The target is a Sel1 repeat family protein from Sphingomonadales.

Target sequence: MNKRERLWSRYWAIRDNHHPGHCTPILWHLAMGGDTMAMVELSSTFSRPGRIFERFTQAGLAFRAFRRGDATGAQHLAMNAFNIGDLGQYRHWLGKAARLGDNDAARELRRFEIRLPHEDAALIGRKRPYKSFDFPEAE

Starting minibinder sequence: MRYEDLSEEQKAEAKRRFLEIAREMKELSGPTEETRFFIFSMGAQFPDDPSFDEIEEMIDELFA

Modelled complex:
């Protein structure tokens, strides 16, 4: 078992309360080595979404994972957009996740286009975000 | 809830946990500038945290 696999195994043991320790140091080490799953998991340890250009925030880490081809990074950005009510950004990031192979994102995107076919849903789907890669910071 | 709204006991526990995490990060990933900056960013998450200087001092001692 290589070091990456050992660290993930330790991470899950700590997360499942089978081993004492802290998850964040493991996630940081893996993320610095390019592990996009670690970037996504690390992003969820922040209490604020932040902005995609802010390196060490929910949004910044998720965006970094997305840029490396991780669909889950895009899904997290979609959830951040949803939580602040920016449905244009929500649809945008669902589309990005679906293109990267996230089938749940594809189904959710179709739900907006089929199940709720009305002016507001169509507008949401075509709206360009005025803060494309930013989310308002929690105050 | 702001850091300043915490009881003294809650503040002490938060500092202990922060240092435990920071020490493990330094040990596992090394005393790099990127790791140091992330540790600072982790400690400075609260918007009105008046302890930025305190966080920096703790990190300086850890990385000394």
């Amino acid at each position: 078992m290589n070091k990456r696999e050992r660290l993930w195994s330790r991470y899950w043991a700590i997360r499942d309360n089978h081993h004492p320790g802290h998850c964040t140091p493991i996630l940081w080490h893996l993320a610095m080595g390019g592990d996009t799953m670690a970037m996504v998991e690390l992003s969820s340890t922040f209490s604020r979404p932040g902005r995609i250009f802010e390196r060490f925030t929910q949004a910044g880490l998720a965006f970094r994972a997305f840029r490396r081809g991780d669909a889950t990074g895009a899904q997290h950005l979609a959830m951040n957009a949803f939580n602040i009510g920016d449905l244009g950004q929500y649809r945008h990031w669902l589309g990005k996740a679906a293109r990267l192979g996230d089938n749940d994102a594809a189904r959710e995107l179709r739900r907006f286009e089929i199940r709720l076919p009305h002016e507001d849903a169509a507008l949401i789907g075509r709206k360009r975000p005025y803060k494309s890669f930013d989310f308002p910071e929690a105050e | 809830m702001r850091y300043e709204d915490l009881s003294e006991e809650q503040k002490a526990e938060a500092k202990r946990r922060f240092l435990e995490i920071a020490r493990e990060m330094k040990e596992l990933s090394g005393p790099t500038e990127e790791t140091r900056f992330f540790i600072f960013s982790m400690g400075a998450q609260f918007p009105d945290d008046p302890s930025f200087d305190e966080i920096e001092e703790m990190i300086d001692e850890l990385f000394a």

Every structure and outcome described here is a computed prediction, and none has been measured in the laboratory.

The first design makes the swap E24M in the binder's first helix, where Glu24 rests against the target's His22 and Pro25. It is predicted to bind worse than the starting sequence, which remains the template, the best design so far and the one that receives new swaps. Met24 keeps the contact with Pro25 but loses His22, suggesting that glutamate is better placed to meet the histidine.

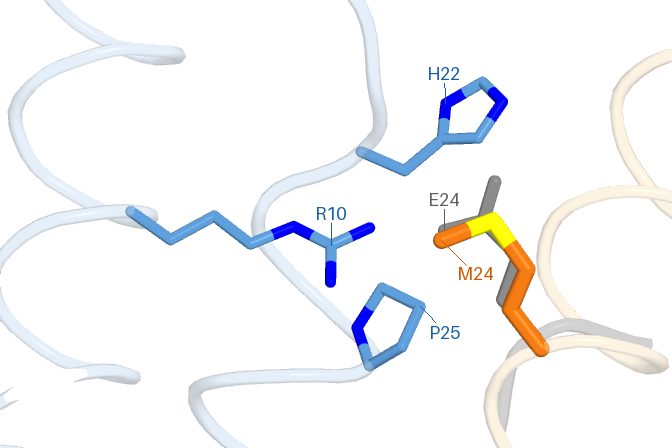
The E24M swap beside target residues Arg10, His22 and Pro25, with the old side chain in gray, the new one in orange and the target's residues in blue. Only one of the repeated predictions is pictured each time, with dashes for its possible hydrogen bonds; only those that persist from model to model count as bonds in the text.

In the binder's second helix, F38L replaces a phenylalanine nestled among the target's Thr24, Trp28, Leu42, Phe46 and Phe56. Predicted binding is far weaker, and the binder can no longer be placed reliably on the target. Leucine is also hydrophobic, but it probably lacks the size and flat face needed to fill this aromatic hollow.

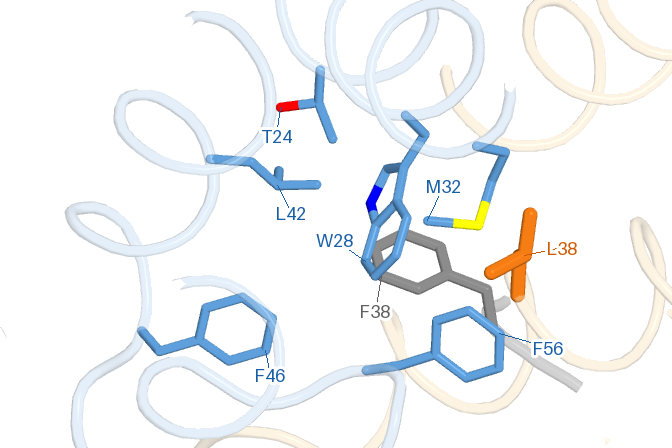
The F38L swap among target residues Thr24, Trp28, Met32, Leu42, Phe46 and Phe56.

F37L makes the same substitution one position earlier, where the binder's Phe37 lies against the target's Phe56. This design is a better predicted binder and becomes the template. Leu37 still touches Phe56, while the binder's Glu34 gains packing against target Arg55, its Ser41 meets target Phe46, and its Gln45 adds a hydrogen bond to the backbone of target Thr45. The smaller side chain may let the second helix settle more closely along its length.

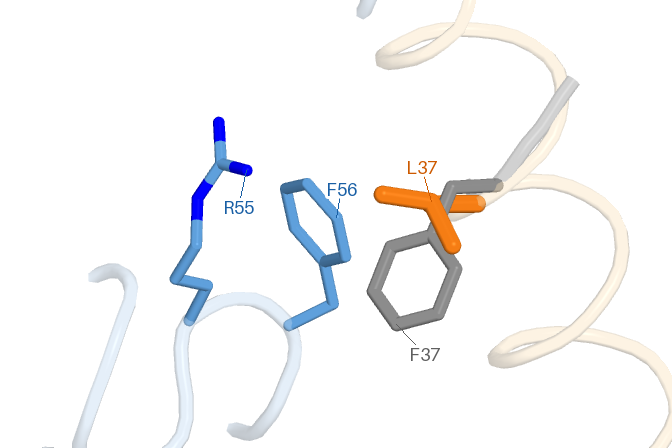
The F37L swap next to target residues Arg55 and Phe56.

The next design combines E24D, M25A and Q45F. In the template, Glu24 touches the target's His22 and Pro25, and Met25 touches its Pro25 and Trp28. Binder Gln45 lies against target Phe46 and hydrogen bonds to the backbone of Thr45 and Ser47 on either side. The combination is computed to be unfavorable and is dropped.

Asp24 loses His22, Ala25 only grazes Pro25, and Phe45 contacts the target's Phe46 and Arg48 without the backbone hydrogen bonds. Target Trp28 also loses its packing with binder Glu34 and its hydrogen bond with binder Thr35. Each swap gives something up, so the blame cannot be assigned to any one.

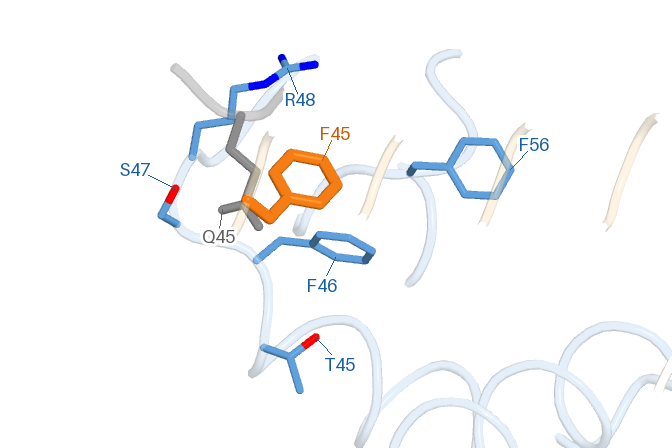
The Q45F swap with target residues Thr45, Phe46, Ser47, Arg48 and Phe56.

L28R introduces a positive charge near the end of the first helix, where the binder's Leu28 leans on target His29 and hydrogen bonds to it through the backbone. The design is predicted to bind worse. The binder adopts a different pose, in which Arg28 has no lasting contact with the target. A long, charged side chain seems poorly suited to the spot that leucine occupies.

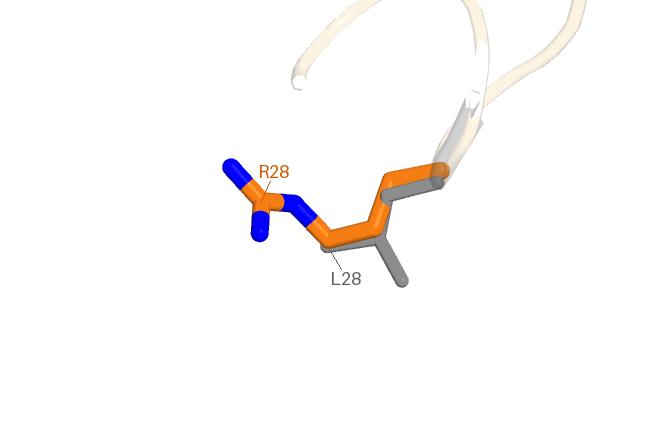
The L28R swap, with the old binder laid onto the new pose and no target residue close enough to be drawn.

I21V trims a carbon from the binder's Ile21, which sits against the target's His22, Thr24 and Pro25. Predicted binding is about the same, and the template keeps isoleucine. Val21 reaches the same residues, so a slightly smaller branched side chain appears sufficient.

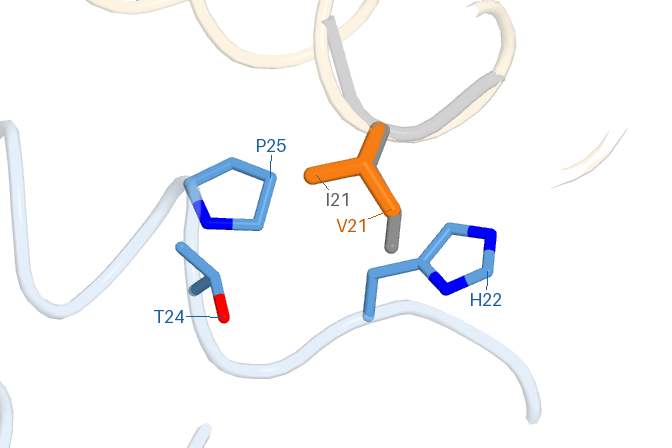
The I21V swap facing target residues His22, Thr24 and Pro25.

One helical turn along, M25K changes the methionine that contacts the target's Pro25 and Trp28. The result is a much poorer predicted binder, with no dependable placement on the target. Lysine is long and flexible like methionine, but burying its charge against these rings is likely to be costly.

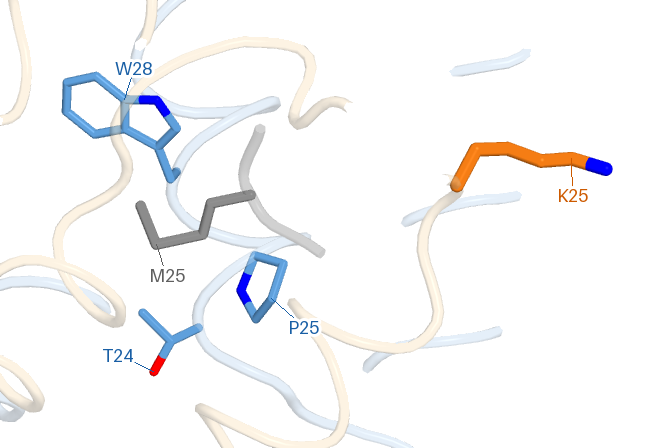
The M25K variant laid onto the earlier design's pose, with target residues Thr24, Pro25 and Trp28.

E24Q, S29Q and F46M come together in one design. The binder's Glu24 touches target His22 and Pro25, its Ser29 hydrogen bonds to target His29, and its own Phe46, in a loop, has no persistent partner on the target. Predicted binding is weaker, so none of the swaps is kept.

Gln29 retains the hydrogen bond and also reaches the target's Trp28 and Met32, but Gln24 loses His22, and Met46 makes no stable contact. Binder Ser41 parts from target Phe46, and binder Gln45 loses its bond to target Thr45. The individual effects cannot be separated, but added contacts at one position clearly do not guarantee a better prediction.

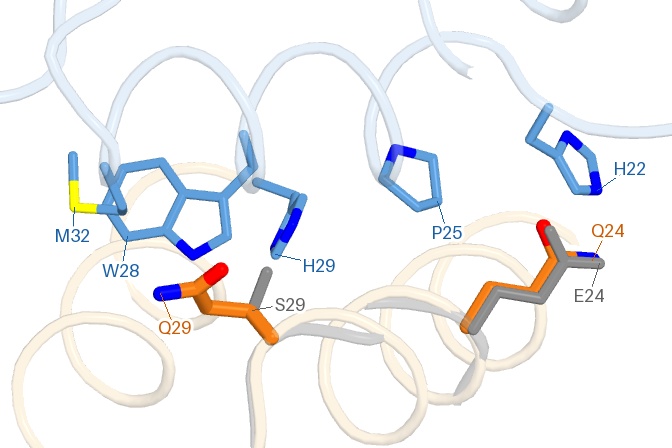
The S29Q and E24Q swaps with target residues His22, Pro25, Trp28, His29 and Met32.

E20T shortens a first-helix glutamate that both touches and hydrogen bonds to the target's His22. The swap is computed to be roughly neutral and is not carried forward. Thr20 only brushes His22, and the binder's Ile21 and Ser41 lose target Thr24 and Phe46, respectively. However, binder Glu24 now hydrogen bonds to His22, which may compensate.

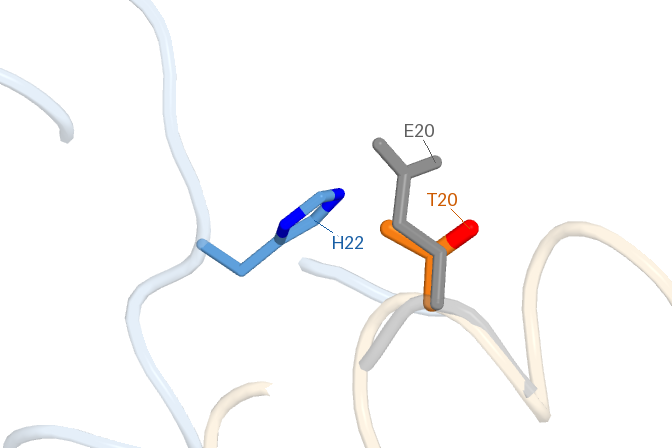
The E20T swap near target His22, with the old binder laid onto the new pose.

S29G removes the side chain of the binder's Ser29, a hydrogen bond partner of target His29. This design is a poorer predicted binder. Gly29 makes only glancing contact with the target's His29 and Met32. Although binder Pro31 gains Met32, the binder's Thr35 and Ser41 lose their packing against target Trp28 and Phe46. The missing hydrogen bond is a likely cause, and glycine may also loosen the end of the helix.

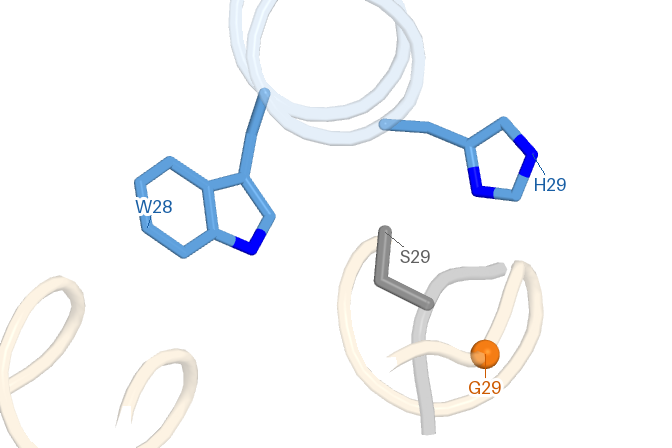
The S29G swap beside target residues Trp28 and His29.

L28F puts an aromatic ring in place of the leucine that meets target His29 through packing and a backbone hydrogen bond. Predicted binding is little changed, and the template stays as it is. Phe28 touches the target's Leu7 and His29 without that bond, and binder Met25 gains target Thr24. Meanwhile, the binder's Glu24 and Glu34 lose packing against target His22 and Arg55. The gains and losses appear to cancel.

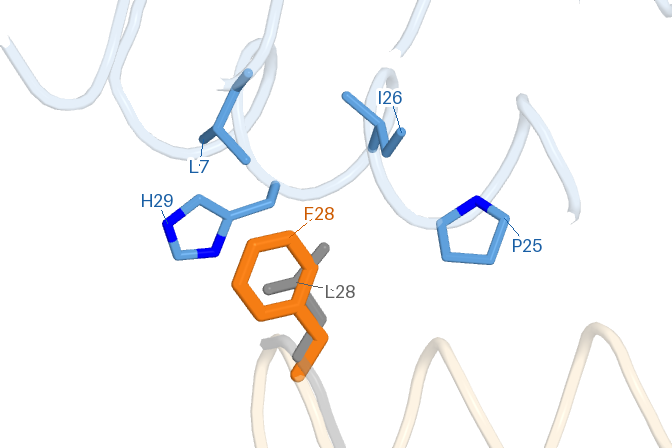
The L28F swap among target residues Leu7, Pro25, Ile26 and His29.

In the second helix, T35N alters a threonine that hydrogen bonds to the target's Trp28 and also presses against it. The swap is computed to be unfavorable. Asn35 preserves the hydrogen bond but not the packing, and the binder's Ile21, Ser41 and Gln45 also shed contacts. Threonine's branched shape and methyl group probably provide a fit that a polar group alone cannot.

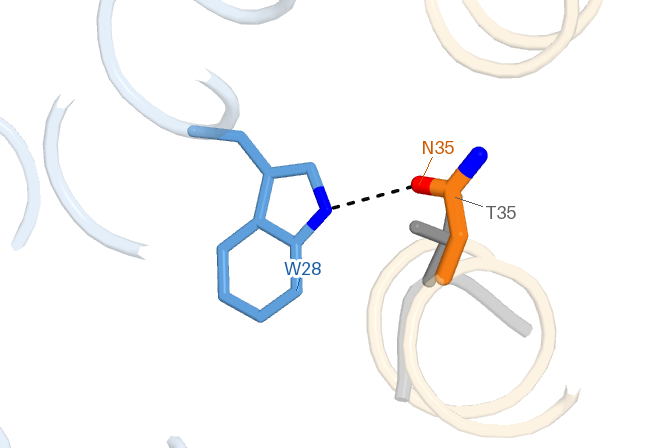
The T35N swap next to target Trp28.

F38L is now made on the template carrying Leu37, where binder Phe38 is still surrounded by the target's Thr24, Trp28, Leu42, Phe46 and Phe56. The design is predicted to bind far worse, and again no reliable pose emerges. The apparent need for the ring survives the change next door.

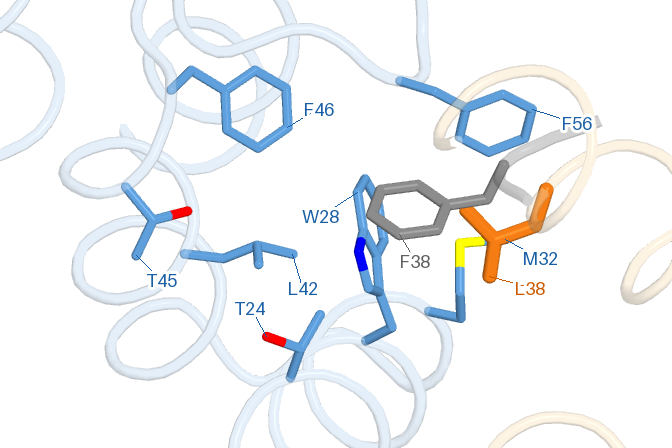
The F38L swap with target residues Thr24, Trp28, Met32, Leu42, Thr45, Phe46 and Phe56.

Another design combines Y3W, A14V and E34D. The binder's Tyr3, in a loop, and Ala14, in the first helix, have no regular contact with the target. Its Glu34 lies against target Trp28, Met32 and Arg55, forming a salt bridge with the arginine. Predicted binding is stronger, and all three swaps enter the template.

Asp34 keeps the salt bridge and touches the target's Trp28 and Phe56. Val14 reaches Phe135 and Glu137 in the loop at the target's C-terminus, while Trp3 just skims Glu137. That glutamate also gains packing from binder Leu6 and a salt bridge from binder Arg17, although the binder's Ser41 and Gln45 lose some packing elsewhere. Engaging this loop plausibly explains the gain, but no single swap can be credited.

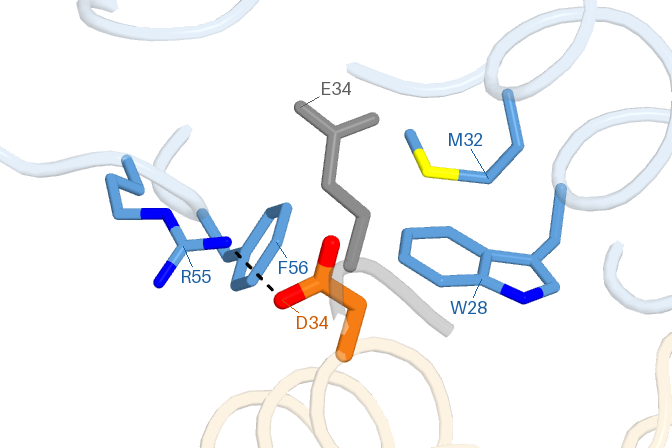
The E34D swap with target residues Trp28, Met32, Arg55 and Phe56.

M25S places a small polar residue where the binder's Met25 now spans target Thr24, Pro25 and Trp28. It is computed to be strongly unfavorable. Ser25 scarcely reaches Pro25, and despite added contacts from the binder's Leu28, Ser41 and Gln45, its Leu6 and Val14 lose their hold on the target's C-terminal loop. Taken with the lysine result, this suggests that position 25 needs both reach and nonpolar character.

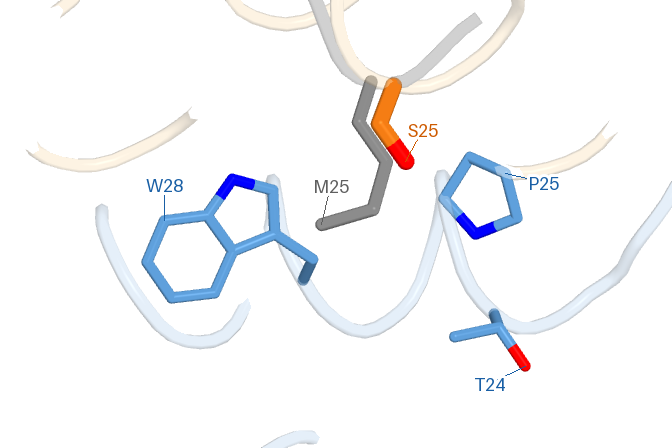
The M25S swap facing target residues Thr24, Pro25 and Trp28.

T35N returns on the current template, in which binder Thr35 still contacts and hydrogen bonds to target Trp28. This time predicted binding is far weaker. Asn35 again keeps only the hydrogen bond, while binder Asp34 also loses Trp28, and the binder's Ile21 and Ser41 lose target Thr24 and Phe46. The larger penalty may reflect the tryptophan losing packing from neighboring positions at once.

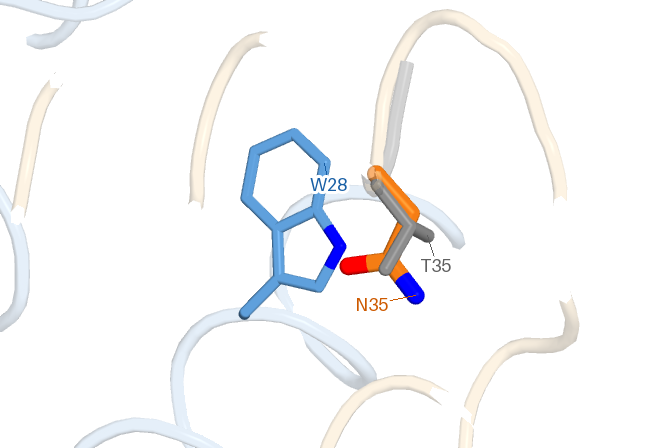
The T35N swap shown with target Trp28.

S29A takes the hydroxyl group from the serine that hydrogen bonds to the target's His29. The design is predicted to bind worse. Ala29 loses that bond and only grazes target Trp28, though binder Leu28 gains target Pro25. Since alanine suits helices well, the lost hydroxyl is a better common explanation for the alanine and glycine results than flexibility.

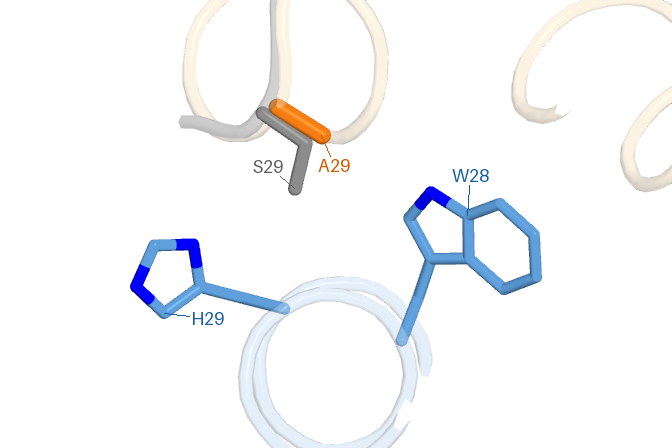
The S29A swap beside target residues Trp28 and His29.

F40Y adds a hydroxyl group to the binder's Phe40, a second-helix residue with no sustained target contact. This design is a better predicted binder and becomes the template. Tyr40 makes no sustained contact either. Elsewhere, binder Met42 trades target Phe135 for Thr24, binder Gln45 trades target Ala138 for Phe46, and the binder's own Phe46 loses target Glu137. These shifts do not clearly explain the improvement, which may be indirect.

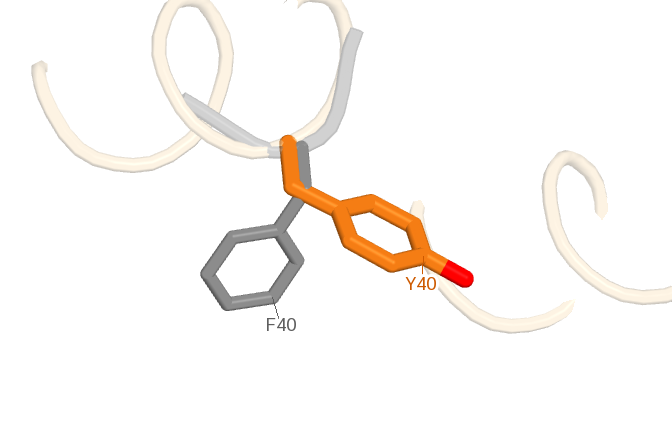
The F40Y swap, with no target residue close enough to be drawn.

The best design overall carries Y3W, A14V, E34D, F37L and F40Y. It is predicted to bind far better than the starting sequence, and its interface is modelled with confidence.

Final minibinder sequence: MRWEDLSEEQKAEVKRRFLEIAREMKELSGPTEDTRLFIYSMGAQFPDDPSFDEIEEMIDELFA

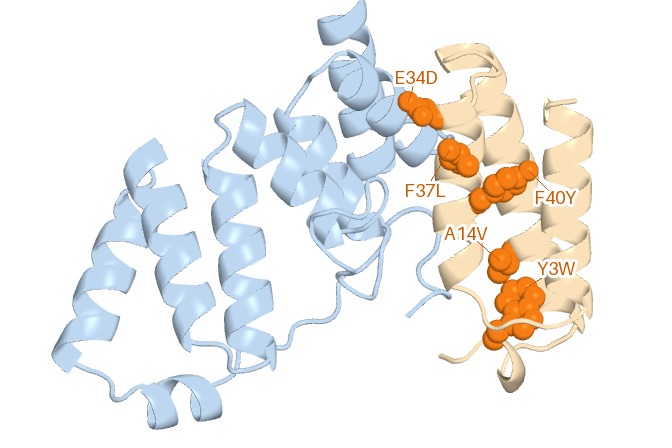
The whole final complex, with the target in pale blue, the binder in pale orange and the side chains that differ from the start as orange spheres.

Against this target, the predictions favor a binder that covers the surface around the target's Pro25, Trp28, Phe46 and Phe56 with an aromatic ring at binder position 38 and a long nonpolar side chain at 25. Around this core they favor Thr35, which offers target Trp28 both packing and a hydrogen bond, and Ser29, which bonds to target His29. The best design also keeps an acidic residue at 34 for target Arg55, Gln45 for the backbone of target Thr45 and Ser47, and Glu24 beside target Pro25.

At the margins, the predictions prefer leucine to phenylalanine at binder position 37, tyrosine to phenylalanine at 40, and the group of swaps that brings the binder's Val14 and Arg17 against the target's C-terminal loop. They tolerate threonine at 20, valine at 21 and phenylalanine at 28. The changes they disfavor most are leucine at 38, a charged or small polar residue at 25, and asparagine at 35, followed by arginine at 28, methionine at 24 and loss of the hydroxyl at 29.